Side-chain substitutions in a nanobody directed against a bacterial thioredoxin family protein

Target sequence: MSDVLWQPDYEAAVKEASTSNRPILLELYMDGCGHCARLHKETLVDEKVVAAVNAGFVPVRHEGRGRMDLVKKFDVKGAPTTLILSPQGQEKHRFVGFHDPGEYLRELGKIS

Starting nanobody sequence: EVQLVESGGGLVQAGGSLRLSCVASGITIGSHMMAWYRQPPGNERDWVATIIGDFTNYADSVKGRFTVSRDNAKNTLYLQMNSLEPEDTATYYCWDVRYDIWGQGTLVTVSS

Modelled complex:
């Protein structure tokens, strides 16, 4: 178990989520964002976080300036923003900024 | 104090069924992310199933045979295991993602 199994793009994630009936984890980040870099290097490599994300979600991430349609669709105002969407694309939860592995796991657990 | 306690394990013949329970105390399970893992003798802990709200996901090796569910009135997570095979022999653990807490495990032995 080494990495989060990121889908190639949001559209692929939507298709996979619809098929598997799993929620989508969508991260919108920005290149050059310190909090984003820290999240990627510290939290999204943690063994428990990787296990939880891969087991429970269809994960996808995009640089926001390359996907302004998603930034607008979900009214994203900060980076990194992590969105939890139903398999049909409805927002169920979001959290913004750096979260260490424990905090990240707690945020994932808030999905109802 | 938050605790998870698994039960329902035992010895069963191949083709049989067992229902595992994971009773939570100190927290309300609700719709929070929870998972079942198993550790075969002498091996690493493997993911089995995840439940988040109404969404479920399963390891390929158990799809169609195992069902995860919960009963909020009893504050209990279940794993219904049907068509058991000797390869299902393991200690089964429940995991609460929000609190990063594991139960002590319940042993399932499937004999041929």
């Amino acid at each position: 178990m080494s990495d989060v199994l990121w889908q190639p793009d949001y559209e692929a994630a939507v298709k996979e989520a619809s098929t598997s009936n799993r929620p989508i984890l969508l991260e919108l980040y920005m290149d050059g964002c310190g909090h984003c870099a820290r999240l990627h290097k510290e939290t999204l490599v943690d063994e428990k976080v990787v296990a939880a994300v891969n087991a429970g979600f269809v994960p996808v991430r995009h640089e926001g300036r390359g996907r302004m349609d998603l930034v607008k669709k979900f009214d994203v105002k900060g980076a990194p923003t992590t969105l939890i969407l139903s398999p049909q694309g409805q927002e169920k939860h979001r959290f913004v900024g750096f979260h260490d592995p424990g905090e990240y796991l707690r945020e994932l657990g808030k999905i109802s | 104090e938050v605790q998870l306690v698994e039960s329902g394990g035992g010895l069963v013949q191949a083709g049989g069924s067992l229902r595992l329970s994971c009773v939570a105390s100190g927290i309300t399970i609700g719709s929070h992310m929870m998972a079942w893992y198993r550790q075969p003798p002498g091996n690493e802990r493997d993911w089995v199933a995840t439940i988040i709200g109404d969404f479920t996901n399963y390891a390929d090796s158990v799809k169609g045979r195992f069902t995860v569910s919960r009963d909020n009135a009893k504050n209990t997570l279940y794993l219904q295991m049907n068509s058991l095979e000797p390869e299902d022999t393991a200690t089964y653990y429940c995991w609460d993602v929000r609190y990063d807490i594991w139960g002590q495990g319940t042993l399932v032995t499937v004999s041929s």

The site on the target comprises helical residues (Ser20, Lys48, Ala51, Ala52, Ala55, Gly56, Leu105, Arg106 and Leu108 to Lys110), the strand residue Pro23, and loop residues (Asn21, Arg22, Phe57, Pro87, Ile111 and Ser112). All structures and outcomes here come from computation, not experiment. Numbering is sequential along each chain and follows no antibody scheme. Every substitution is made in the nanobody, and each variant is compared with the parent, the best design up to that point. The first parent is the starting nanobody, which has no reliable modelled position on the target.

His32Ile, in CDR1, ranks lower than the parent. Neither the polar histidine nor the branched, aliphatic isoleucine yields a convincing complex, so contacts cannot explain the difference.

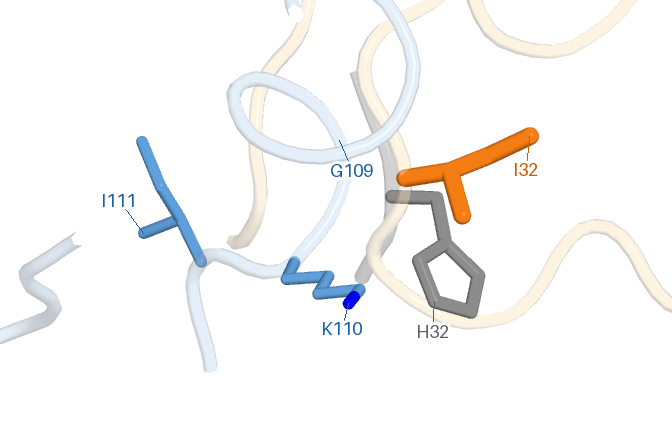
His32Ile near target Gly109, Lys110 and Ile111, with the old side chain in gray, the new in orange and target residues in blue. Only one of the repeated predictions is pictured each time, with dashes for its possible hydrogen bonds; the text follows the consensus of the predictions, so the two can differ.

His32Tyr is predicted to be beneficial and becomes the parent. A well-defined complex now appears, with the tyrosine against target Gly109 and Lys110. A broad ring plausibly suits the exposed backbone of a glycine and the aliphatic stem of a lysine.

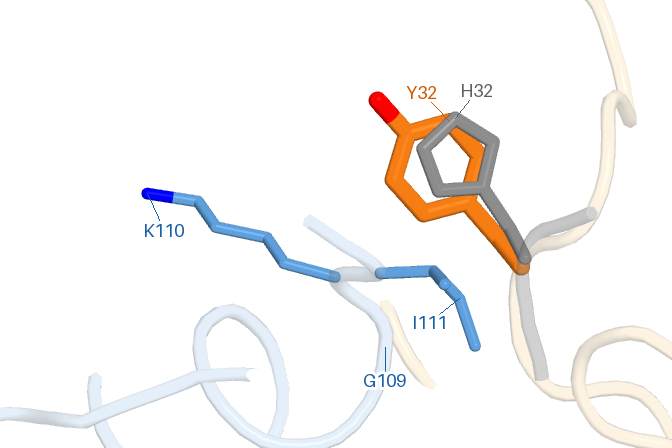
His32Tyr beside target Gly109, Lys110 and Ile111.

Combining Phe55Gly in CDR2 with Trp95Leu in CDR3 is predicted to be severely damaging. In the parent, Phe55 lies against target Asn21, Pro23 and Pro87, and Trp95 against Lys48 and Ala52. With both rings gone the nanobody cannot be placed reliably, and either loss could be responsible.

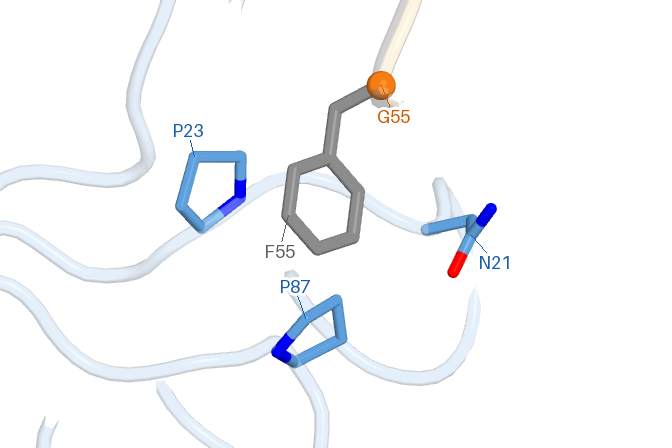
Phe55Gly overlaid on the parent's pose, with target Asn21, Pro23 and Pro87.

The CDR2 substitution Ile52Phe underperforms badly in silico. Isoleucine makes hydrophobic contact with target Phe57 and Ile111, whereas the variant has no dependable binding mode. Phenylalanine is also hydrophobic, so its size or shape is the likelier problem.

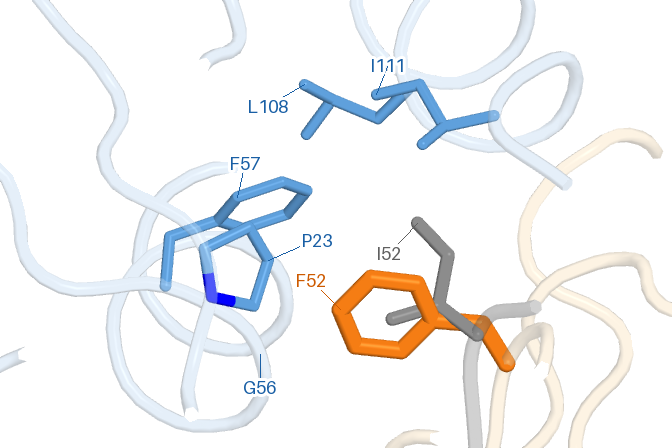
Ile52Phe among target Pro23, Gly56, Phe57, Leu108 and Ile111.

Tyr32Leu ranks far lower. The defined complex disappears, along with the contacts to target Gly109 and Lys110, suggesting that an aliphatic side chain cannot stand in for tyrosine.

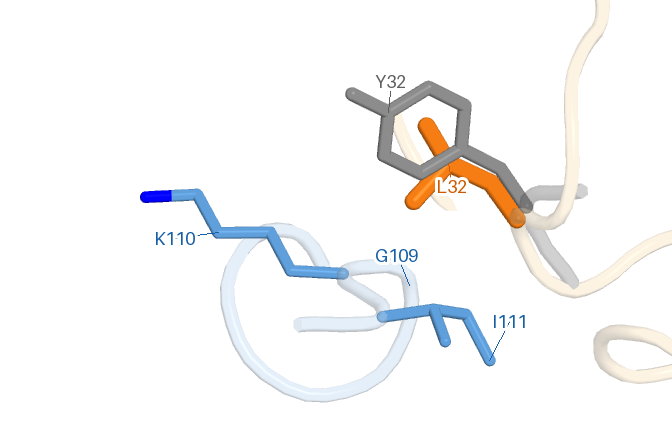
Tyr32Leu overlaid on the parent's pose, with target Gly109, Lys110 and Ile111.

Together, Thr50Trp and Phe55Thr in CDR2 are predicted to be strongly deleterious. The parent's Thr50 touches target Ala55 and its Phe55 covers Asn21, Pro23 and Pro87, but the variant has no credible placement. Tryptophan may crowd the helix, although the two effects cannot be separated.

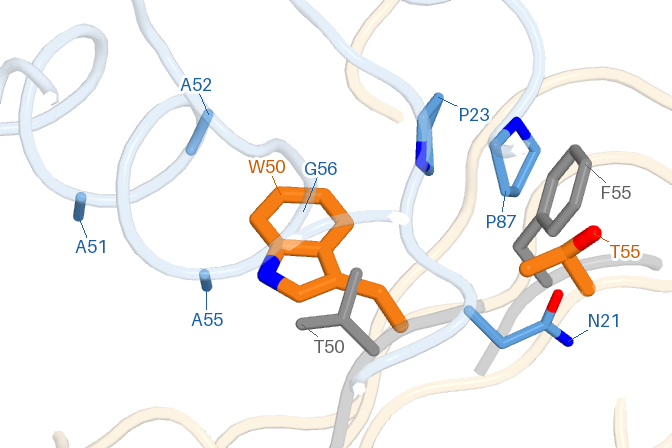
Thr50Trp and Phe55Thr, with target Asn21, Pro23, Ala55 and Pro87 among the residues drawn.

Phe55Ser outperforms the parent in silico and is carried forward. Packing on target Asn21, Pro23 and Pro87 gives way to a hydrogen bond with the Asn21 backbone. Nanobody Tyr32 also loses contact with target Gly109, and nanobody Val97 with Leu105. A polar partner may suit this loop well enough to offset those losses. The ring is evidently dispensable, which shifts suspicion toward Trp95Leu and Thr50Trp in the earlier pairs without proving either responsible.

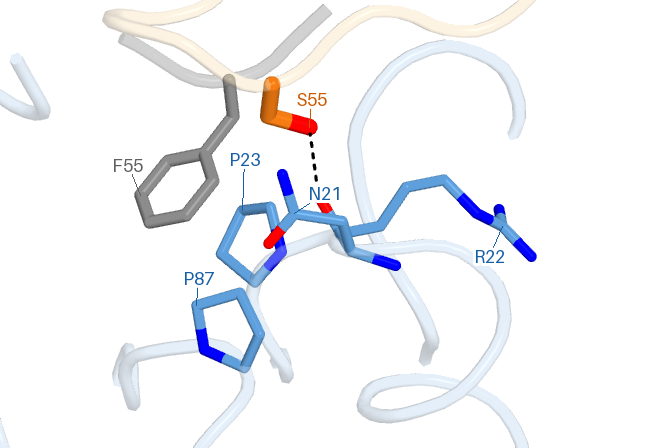
Phe55Ser beside target Asn21, Arg22, Pro23 and Pro87.

In CDR3, Asp100Val is predicted to be highly damaging. The aspartate rests against target Lys48 and forms a salt bridge with it. Uncharged valine cannot make that ion pair, and no reliable complex remains.

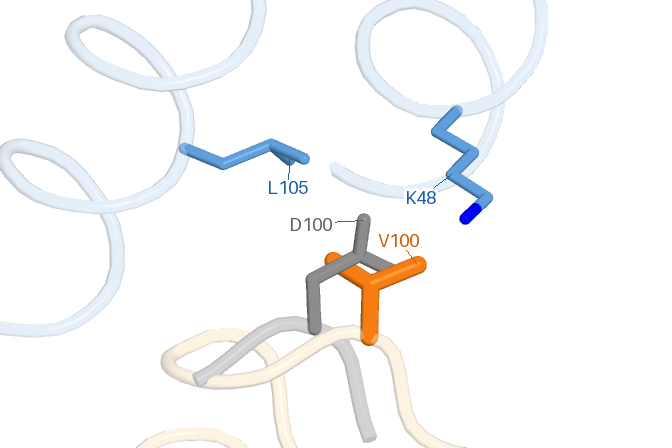
Asp100Val overlaid on the parent's pose, with target Lys48 and Leu105.

Asp100Gly also ranks far below the parent and leaves the binding mode unresolved. Glycine adds no bulk, so the missing carboxylate opposite target Lys48 is a likelier cause than crowding, though added loop flexibility could contribute.

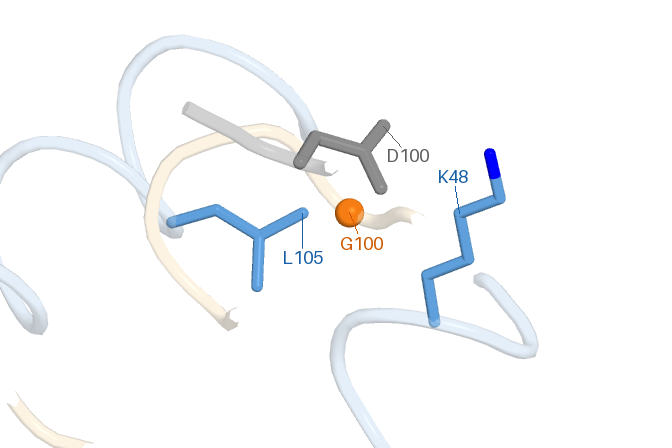
Asp100Gly near target Lys48 and Leu105.

Asp100Glu underperforms by a wide margin in silico. Glutamate retains the charge that pairs with target Lys48, yet the nanobody again lacks a trustworthy position. The three replacements together suggest that the short reach of aspartate matters as well as its charge, so Asp100 stays.

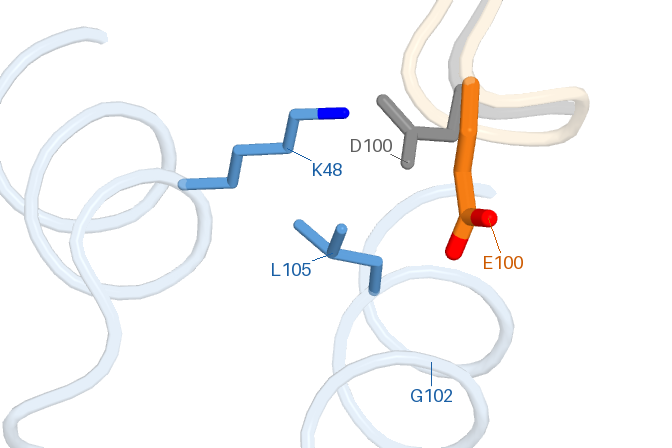
Asp100Glu overlaid on the parent's pose, with target Lys48, Gly102 and Leu105.

The pairing of Met33Tyr in CDR1 with Ser55Arg ranks far higher and becomes the parent. Methionine touches only target Ala52 and Phe57. Tyrosine keeps these contacts, adds Gly56 and Gly109, and hydrogen bonds to the backbone of Ala52 and Gly56, while its own backbone bonds to that of Gly109. Arginine exchanges the serine's hydrogen bond for packing on target Asn21 and Pro87.

Elsewhere, nanobody Thr50 gains a hydrogen bond to the target Ala55 backbone as nanobody Asn57 loses one. Nanobody Ile52 replaces Tyr32 against target Ser112, and nanobody Val97 reaches Gly109. Tyrosine seems well matched to small helical residues that leave their backbone accessible, but the gain belongs to the pair, since neither substitution is made alone.

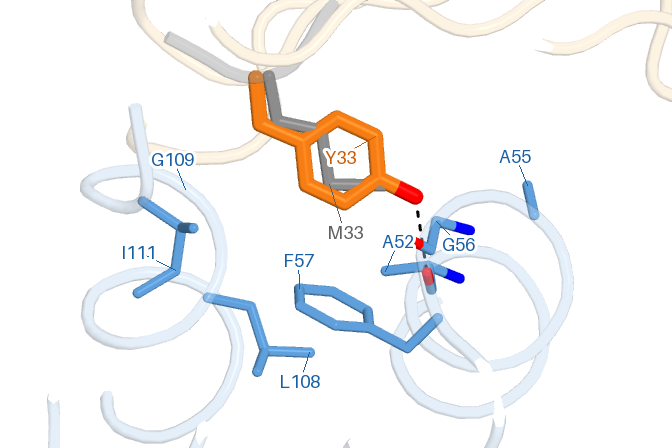
Met33Tyr, with target Ala52, Gly56, Phe57 and Gly109 among the residues drawn.

Ile52Thr with Trp95Ile is predicted to be very deleterious. In the parent, Ile52 meets target Gly56, Ile111 and Ser112, while Trp95 spans Lys48, Ala51, Ala52 and Leu105. Both replacements reduce nonpolar surface, and either might account for the loss of a defined complex.

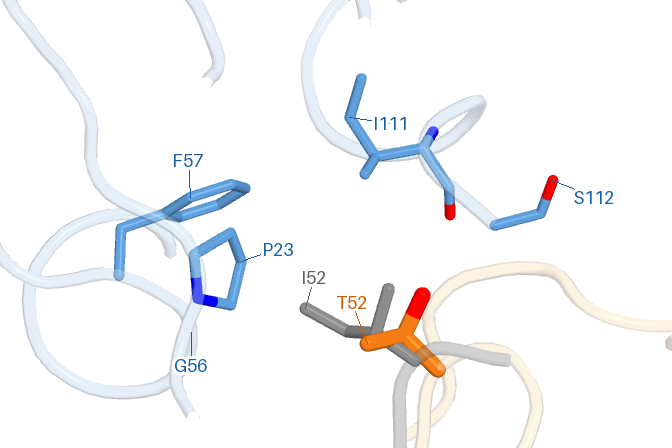
Ile52Thr overlaid on the parent's pose, with target Pro23, Gly56, Phe57, Ile111 and Ser112.

Tyr32Met ranks much lower. Tyrosine now touches only target Lys110, yet flexible methionine fails to sustain a reliable complex. So modest a contact does not fully explain the drop, and the ring may also help to shape CDR1.

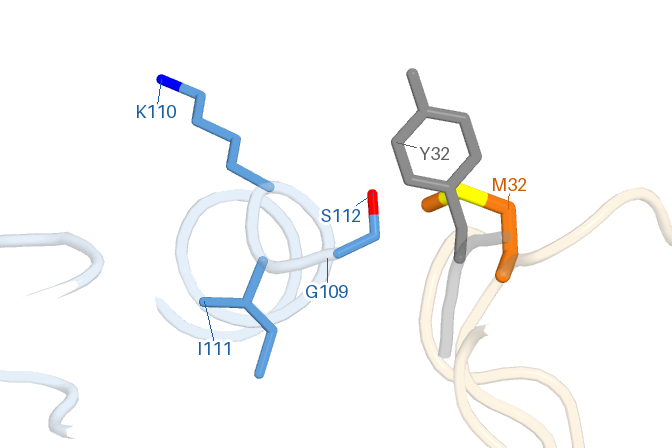
Tyr32Met near target Gly109, Lys110, Ile111 and Ser112.

Asn57Phe, in CDR2, is predicted to be advantageous and is retained. Asparagine contacts only target Arg22, whereas phenylalanine extends across Asn21, Arg22 and Pro23. The gain probably reflects this wider coverage, as aromatic rings pack well against arginine and proline.

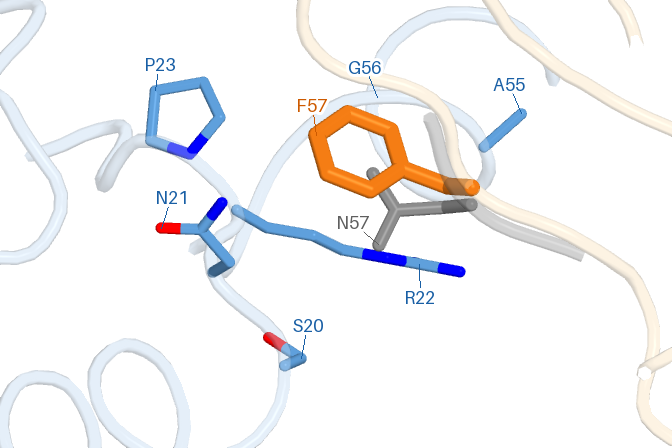
Asn57Phe, with target Asn21, Arg22 and Pro23 among the residues drawn.

Tyr33Leu underperforms sharply in silico, and the modelled complex is no longer dependable. Leucine has neither the hydroxyl to bond with the backbone of target Ala52 and Gly56 nor the ring that lies against Phe57 and Gly109. This supports a central role for Tyr33, although methionine supported a complex in earlier parents.

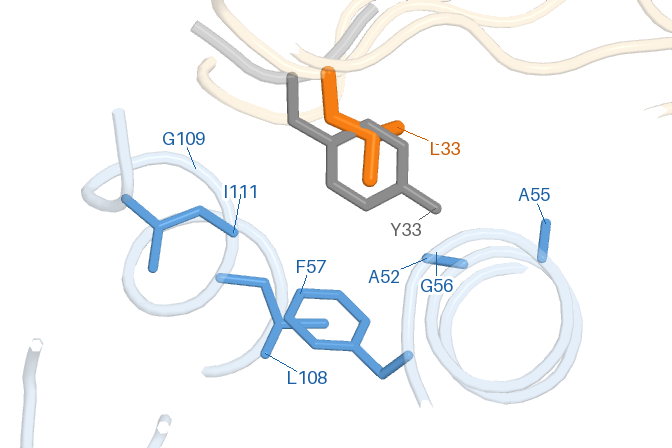
Tyr33Leu, with target Ala52, Gly56, Phe57 and Gly109 among the residues drawn.

Phe57Leu ranks lower than the parent. Leucine keeps target Arg22 and picks up Gly56 but gives up Asn21 and Pro23, while nanobody Ile52 loses its own contact with Gly56. The smaller side chain appears to cover this stretch less effectively.

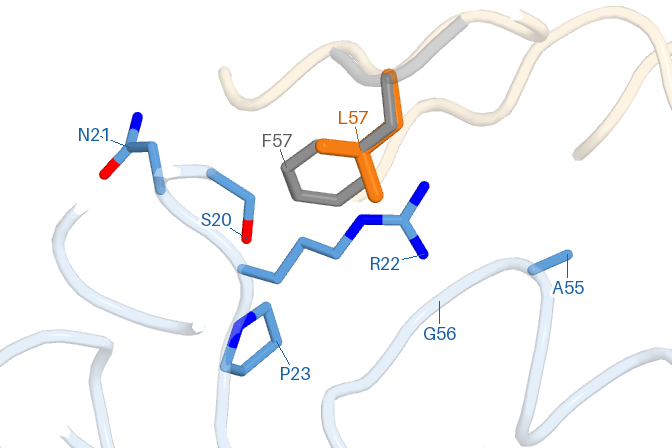
Nanobody Phe57Leu, with target Asn21, Arg22, Pro23 and Gly56 among the residues drawn.

Phe57Trp is predicted to be neutral, so phenylalanine stays. Tryptophan preserves the packing on target Asn21, Arg22 and Pro23 and adds hydrogen bonds to the backbone of Ser20 and Asn21. However, nanobody Ile52 loses target Gly56 and nanobody Arg55 loses Pro87, which may cancel the benefit.

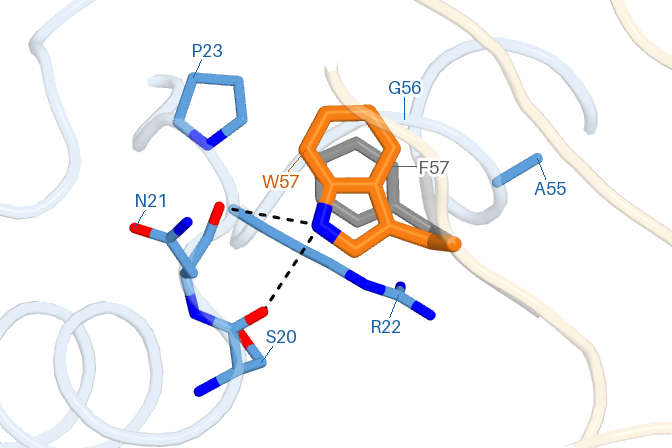
Nanobody Phe57Trp, with target Ser20, Asn21, Arg22 and Pro23 among the residues drawn.

The best design overall carries His32Tyr, Met33Tyr, Phe55Arg and Asn57Phe. It ranks far higher than the starting nanobody, and its interface is predicted with confidence.

Final nanobody sequence: EVQLVESGGGLVQAGGSLRLSCVASGITIGSYYMAWYRQPPGNERDWVATIIGDRTFYADSVKGRFTVSRDNAKNTLYLQMNSLEPEDTATYYCWDVRYDIWGQGTLVTVSS

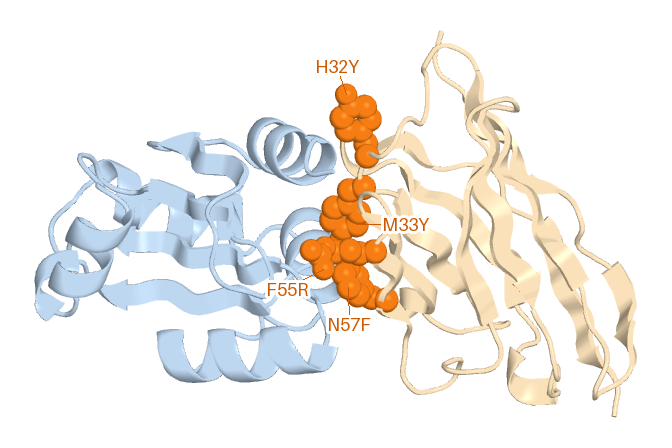
The final complex, with the target in pale blue, the nanobody in pale orange and side chains that differ from the start as orange spheres.

Against this target, the predictions favor aromatic side chains at three nanobody positions. Tyr32 lies on target Lys110, Tyr33 packs and hydrogen bonds around Ala52, Gly56 and Gly109, and phenylalanine or tryptophan at 57 covers Asn21 to Pro23. Position 55 does well with a polar side chain, and in the final model its arginine hydrogen bonds to target Asn21 and touches Pro87. The predictions also favor keeping Asp100 opposite target Lys48 and Ile52 beside Ile111. Nanobody Trp95, spread across target Lys48, Ala51, Ala52 and Leu105, and nanobody Thr50, bonded to the Ala55 backbone, seem worth preserving, though both are altered only in pairs. Nanobody Trp47, in the framework, and Val97 and Arg98, in CDR3, complete the interface but are untested. On this computed evidence, the choices to avoid are aliphatic replacements for the tyrosines, leucine at 57, phenylalanine at 52, and the loss or lengthening of the acidic side chain at 100.